Target, a hemerythrin domain-containing protein from Clostridia: MTIALLQKQHEQIHEIIQELLHVPQEKLEEKAFDISMKIGQLAGVLLFHLQSEDKFLYPNLMEHENSHIRSTAVAFTEEMGNLGEKFSAFKAKYMQPKNIKANPEKFRQDLGEIVAELKNRIEREEMELYPLLGK

Starting binder, a 76-residue minibinder: SKEARKFIKILVEIAIEEFDEDLKDIIEFIKKDTTLPPKQKRRFYAKLKQSRKNMKNNFETILELAEEELEEEEKQ

The predicted pose of the binder on its target:
């Protein structure tokens, strides 16, 4: 798995997230089915990406010859390693369009929270981890 | 390595299965909805079919890139 492929996945994830964030608050009920379908698209890319990192990349880096890379991988795993579970819970709830319709304000809040965690992980990977691994 | 390629293939298979289960769930929610006109339901089904095709193509690209990377490593 190359860093370039992981960065391409980050770009795909950002694009889908922007589409979700651009739905105006007043249209969330109207577009609930479209939003649920878009969440499914996000899940397909995002959960594969996170599993690739959490179950393959990070464990291998914890055995890296460079102690700084090892420490970084351990810290990322401890701090952000449960993001896949958090996103799966978000997906399970909002793949049901009725849950978006029932409380659009809650949906917007929950989306904002999971997006903030996703952006934080992506930014830290691109700024702190991927440069240590080279190209 | 051959182990990395096997691992990626397993992850892709799991991801496709998970995506197909999600599509099945959304299809059921559309079927059971009483507010959507039949024409709208058919439009959503068509969107889901296209989404499945696009997702499978995306995973096939990932597998091709992983295979190309392995071939380059074997030449060195």
């Amino acid at each position: 798995m190359t860093i370039a492929l992981l960065q391409k996945q980050h770009e795909q994830i950002h694009e889908i997230i922007q589409e979700l964030l651009h739905v105006p608050q007043e249209k969330l009920e109207e577009k609930a089915f479209d939003i649920s379908m878009k969440i499914g698209q996000l899940a397909g890319v995002l959960l594969f990406h996170l599993q690739s990192e959490d179950k393959f990349l990070y464990p291998n880096l914890m055995e890296h010859e460079n102690s700084h890379i090892r420490s970084t991988a351990v810290a990322f795993t401890e701090e952000m390693g449960n993001l896949g579970e958090k996103f799966s819970a978000f997906k399970a709830k909002y793949m049901q369009p009725k849950n978006i319709k029932a409380n659009p304000e809650k949906f917007r809040q929950d989306l904002g929270e999971i997006v903030a965690e996703l952006k934080n992980r992506i930014e830290r990977e691109e700024m702190e981890l991927y440069p240590l691994l080279g190209k | 390595s051959k182990e990395a390629r096997k691992f990626i293939k397993i992850l892709v298979e799991i991801a496709i299965e998970e995506f197909d289960e999600d599509l099945k769930d959304i299809i059921e929610f559309i079927k059971k909805d009483t507010t959507l006109p039949p024409k709208q339901k058919r439009r959503f089904y068509a969107k889901l079919k296209q989404s499945r095709k696009n997702m499978k193509n995306n995973f096939e690209t990932i597998l091709e890139l992983a295979e190309e990377e392995l071939e380059e490593e074997e030449k060195q």

The site is mostly helical. At one end, target F48 and F56 offer an aromatic surface to binder F7, L11 and their neighbours. At the other, target F33, M37 and M95 form a second nonpolar patch, with the charged D34 and K91 nearby. Target Q41 and G44 lie between the two. The binder covers this stretch with two helices joined by a loop. Every structure and every effect on binding described here is computed, not measured. Each design is compared with its parent, the best design up to that point.

The first design is L36→I + M55→I. Binder L36, in the loop, rests on target F33, while M55, in helix 2, lies over target Q41 and G44. The model reports greatly impaired binding. I36 has no lasting contact, I55 reaches only target Q41, and the binder shifts on the site. A side chain that branches close to the backbone may fit poorly at one or both positions, but the two effects cannot be separated. The starting binder remains the parent.

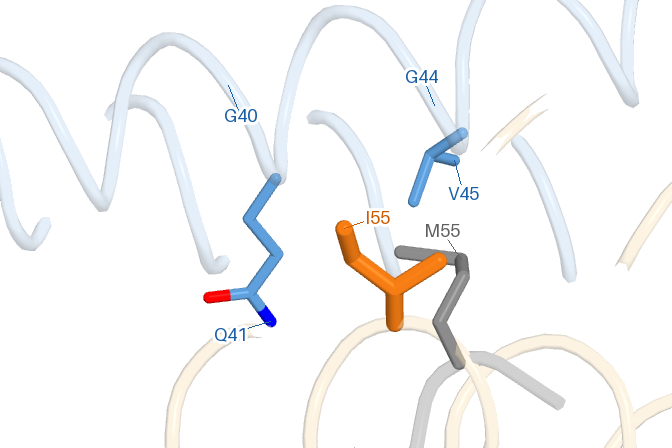
Binder M55→I, with the old side chain in gray, the new one in orange, and target G40, Q41, G44 and V45 in blue. Throughout, dashed lines are the polar contacts of just the one model drawn; some don't hold up in repeat predictions, and the text doesn't count them.

D22→F replaces a helix 1 aspartate that forms a salt bridge with target K91 and touches target M95. It is predicted to render the binder far less potent at binding. The ring finds target S36, G40 and M95, but the salt bridge is gone, and binder F44 loses target M37. The added nonpolar contact probably cannot repay the loss of the charge pair. D22 stays.

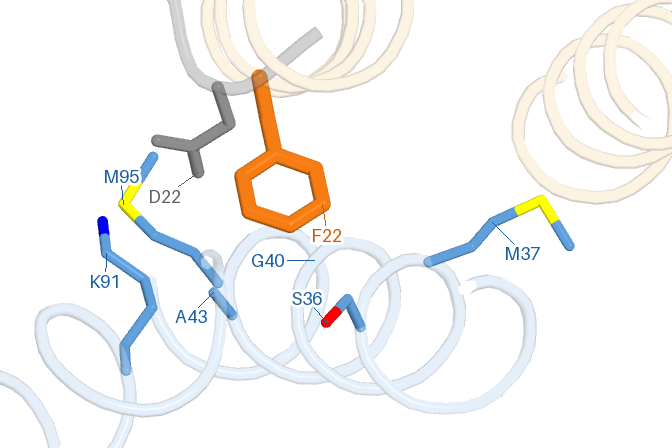
Binder D22→F among target S36, G40, K91 and M95.

L11→Y + A15→Q alters successive turns of helix 1, where L11 sits against target F48, Q51 and S52, and A15 also meets F48. Binding drops sharply, per the model. No reliable bound arrangement emerges, so there are no new contacts to interpret. Tyrosine may be too bulky for the space leucine fills, though this pair alone cannot assign the blame. Neither mutation is kept.

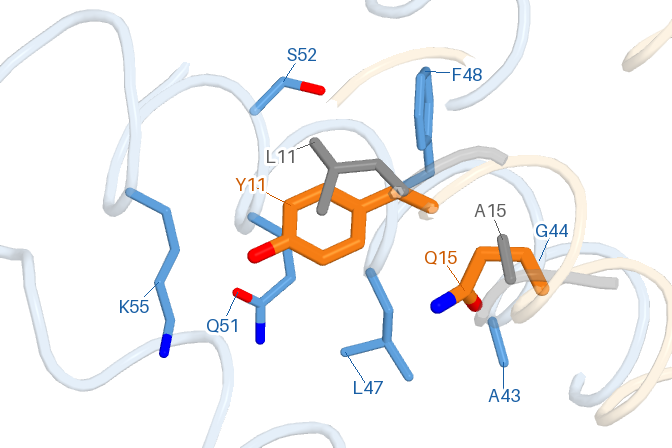
Binder L11→Y + A15→Q, shown with target G44, L47, F48, Q51 and S52.

F7→D + N54→R changes both helices. F7, in helix 1, lies against target K55 and F56, while N54, in helix 2, has no regular partner on the target. The predicted outcome is a gain of affinity. D7 keeps both neighbours and adds a salt bridge to target K55. R54 pairs with target E19 and hydrogen-bonds to target Q41, although it also approaches the like-charged target K38. Helix 1 contacts rearrange too, with binder I8 reaching target F56. The new charge pairs plausibly explain the gain, but neither is tested alone. This design becomes the parent.

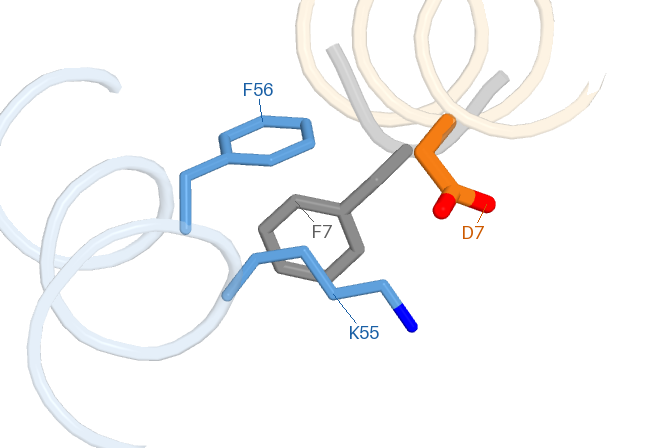
Binder F7→D beside target K55 and F56, with the old binder laid onto the new pose.

In V12→N + M55→L, the outgoing helix 1 valine touches target F48, and the methionine spans target Q41, G44 and V45. The model suggests that affinity stays about where it was. N12 only grazes target F48, and L55 keeps just G44. Contacts gained elsewhere, including binder L23 on target M37, may compensate. Position 55 thus appears to accept leucine, which generally suits a helix better than isoleucine does. The parent is unchanged.

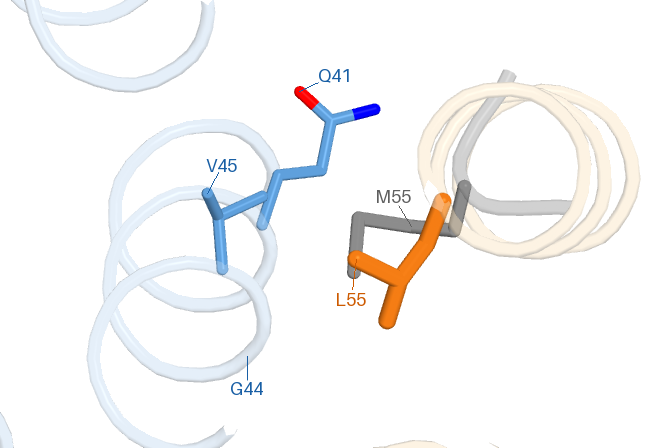
Binder M55→L over target Q41, G44 and V45.

I26→V + L48→S shortens two side chains at the second nonpolar patch. I26, in helix 1, contacts target F33 and M95, and L48, in helix 2, contacts target M37. With the pair introduced, predicted affinity rises. Both new residues merely brush the target, while binder D22, L23 and F59 gain packing against target K91, M37 and V45, respectively. Less bulk may let the surrounding residues settle closer, though the share of each mutation is unknown. Both are carried forward.

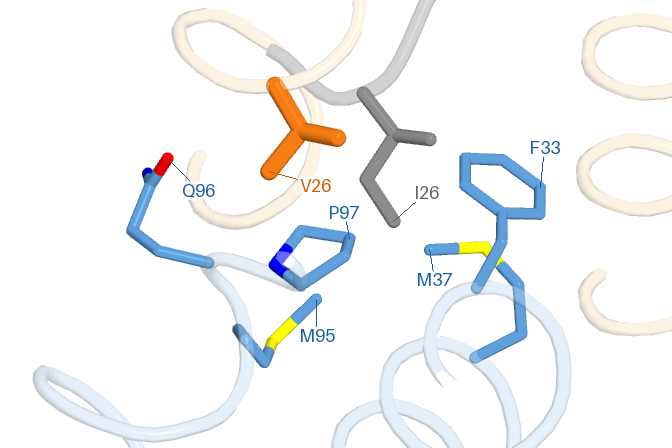
Binder I26→V near target F33, M37, M95, Q96 and P97.

E18→D + T61→V involves a helix 1 glutamate that touches target L47 and pairs with target K91, and a helix 2 threonine that skims target K8 and Q12. The model reports essentially unaltered binding. D18 preserves the packing and the salt bridge, and V61 is as peripheral as the threonine. Side-chain length seems to matter little at position 18 while the charge remains. The parent stands.

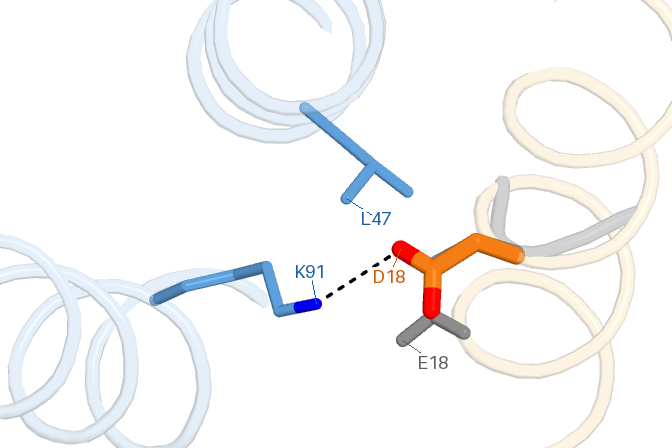
Binder E18→D with target L47 and K91.

A15→Q now comes alone, replacing an alanine that faces target G44 in this parent. It renders the binder neither clearly more nor less potent in the prediction. Q15 reaches target G44, L47 and F48 and hydrogen-bonds to target Q51, but binder E18 loses its packing on L47, so gains and losses may cancel. This tolerance points to L11→Y as the likelier cause of the earlier large drop, although the parents differ. A15 is retained.

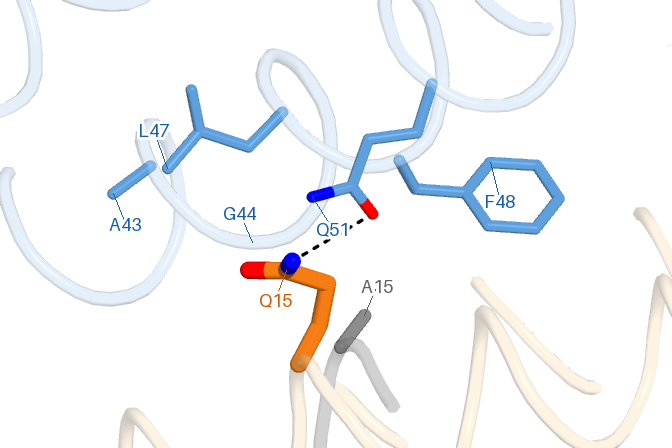
Binder A15→Q among target G44, L47, F48 and Q51.

F19→L removes a helix 1 ring that lies over target G40. Binding holds about steady, per the model. L19 makes only glancing contact with target G40 and Q41, while binder V26 settles onto target S36 and M37. Glycine leaves room for a large neighbour, but a ring does not appear essential here. The mutation is not kept.

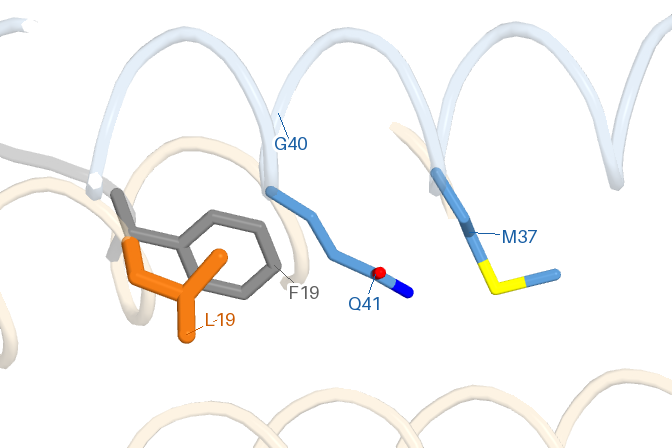
Binder F19→L near target M37, G40 and Q41.

In L23→I + K47→N, the original helix 1 leucine rests on target M37, and the helix 2 lysine touches target F33 and forms a salt bridge with target D34. The predicted outcome is no real change in affinity. I23 still meets M37, and N47 hydrogen-bonds to D34. Each replacement probably preserves enough of the original role. The parent carries on.

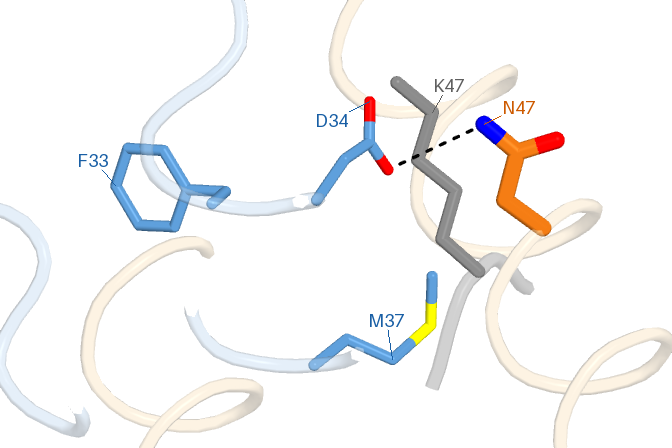
Binder K47→N beside target F33, D34 and M37.

E69→Q neutralizes a residue late in helix 2 that hydrogen-bonds to target T2 and lies against target T2 and L5. The model leaves affinity roughly where it was. Q69 moves to target M1, and binder A66 picks up target L5. Contacts around the target's N-terminus look interchangeable, which would explain why losing the hydrogen bond costs so little. E69 stays.

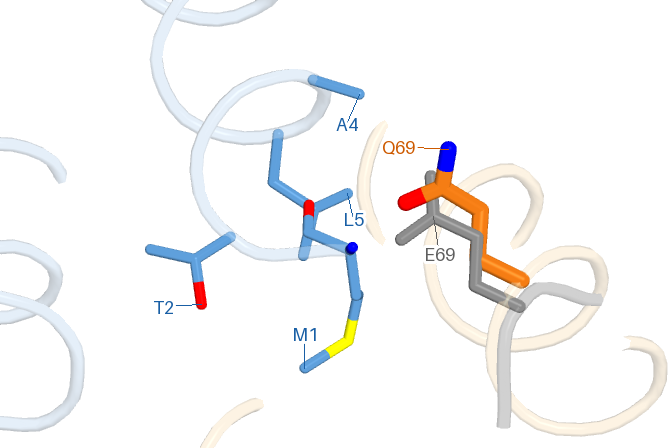
Binder E69→Q near target M1, T2, A4 and L5.

I14→R puts a charge on helix 1, where the isoleucine just grazes target L47 and Q51. With it introduced, computed affinity holds about steady. R14 is equally marginal against the same residues and forms no salt bridge, presumably because no acidic target residue is within easy reach. The parent is retained.

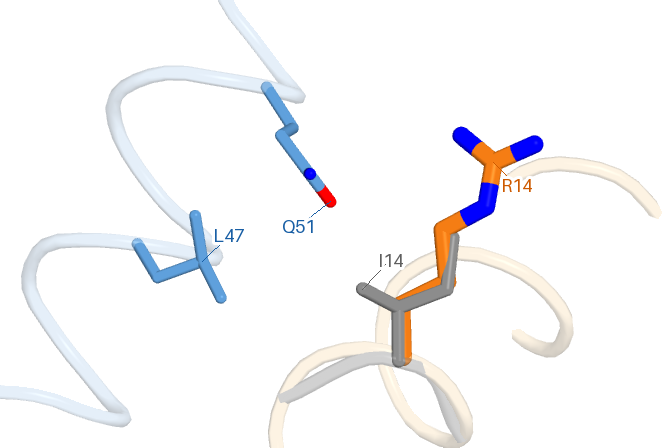
Binder I14→R alongside target L47 and Q51.

N58→F replaces a helix 2 asparagine that touches target Q12 and shares a backbone hydrogen bond with it. The model reports improved binding. F58 gives up the hydrogen bond and lies against target Q9, Q12 and V45. The ring likely buries more surface, covering the valine and the methylene groups of the glutamines. Distant contacts also shift, with binder V26 gaining target S36 and M37 and binder I8 losing target F48, so the benefit may not be wholly local. This single mutation gives the new parent.

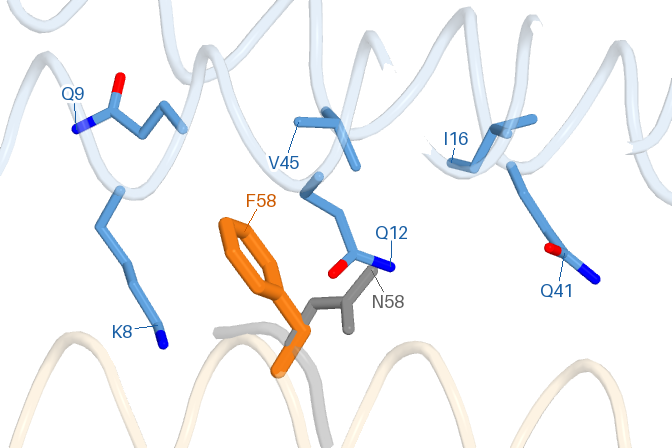
Binder N58→F among target K8, Q9, Q12, I16 and V45.

R5→L changes an arginine early in binder helix 1 that has no persistent contact with the target. The binder is predicted to be about as potent as before. The leucine is just as unengaged, so its nonpolar surface probably has nothing to cover. It is not adopted.

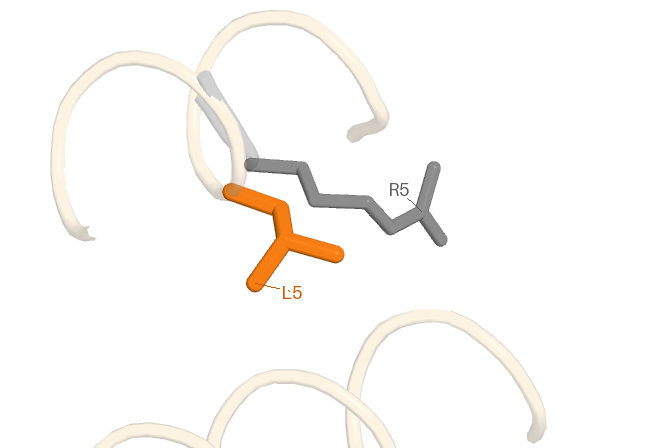
Binder R5→L, with no target residue close enough to be drawn.

R5→L + S51→A combines that same mutation with one in helix 2, where S51 hydrogen-bonds to target Q41. Modelled binding stays about level. Binder position 5 remains out of contact, while A51 sits against target Q41 and makes a backbone hydrogen bond with it. The serine hydroxyl therefore seems dispensable. The parent does not change.

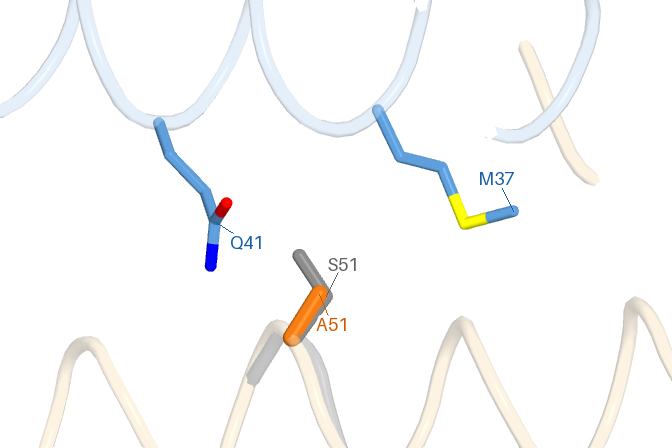
Binder S51→A next to target M37 and Q41.

S51→A + I62→V again removes the hydroxyl facing target Q41, and trims a helix 2 isoleucine that contacts target K8 and F48. The predicted outcome is much the same affinity. A51 engages Q41 as before, and V62 loses K8 but keeps F48, which may be the contact that matters more. Neither mutation is carried forward.

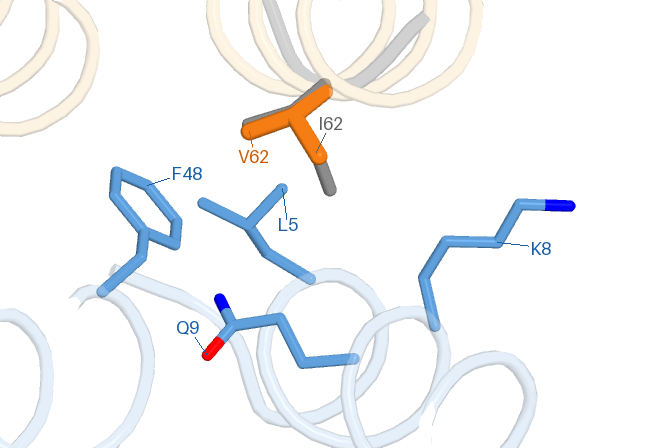
Binder I62→V near target L5, K8, Q9 and F48.

The best design overall is F7→D + I26→V + L48→S + N54→R + N58→F. It is predicted to bind far better than the starting binder, and its interface is modelled with confidence.

Final binder: SKEARKDIKILVEIAIEEFDEDLKDVIEFIKKDTTLPPKQKRRFYAKSKQSRKRMKNFFETILELAEEELEEEEKQ

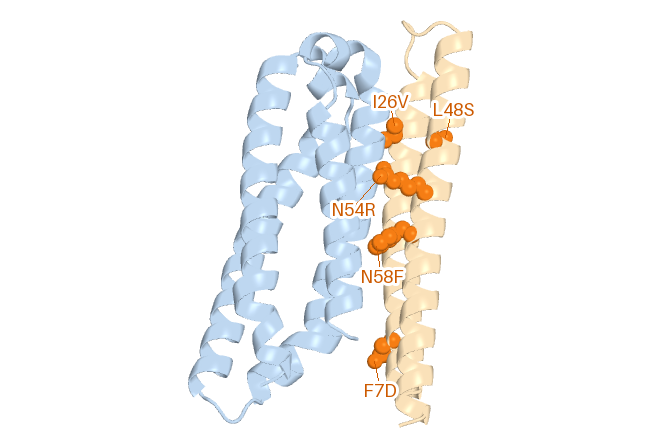
The whole final complex, with the target in pale blue, the binder in pale orange, and the side chains that differ from the start as orange spheres.

The predictions favor a binder that covers both nonpolar patches and answers the charges around them. Binder L11, V12, F59 and I62 gather on target F48, while binder L23, V26, I30, L36 and F44 cover the region of target F33 and M37. Acidic side chains suit binder positions 7 and 22, opposite target K55 and K91, and arginine suits position 54, where it reaches target E15 and E19 in the final complex. An aromatic ring at binder position 58 is the one improvement traced to a single mutation. D7 with R54, and the smaller V26 with S48, are supported only as pairs.

The changes to avoid, on these predictions, are phenylalanine in place of binder D22, the paired isoleucines at 36 and 55, and probably tyrosine at 11. Aspartate at 22, leucine at 11 and 36, and methionine or leucine at 55 are the safer choices. The substitutions tried at binder positions 5, 12, 14, 18, 19, 23, 47, 51, 61, 62 and 69, and A15→Q alone, leave predicted affinity about level, so those positions appear to offer some latitude.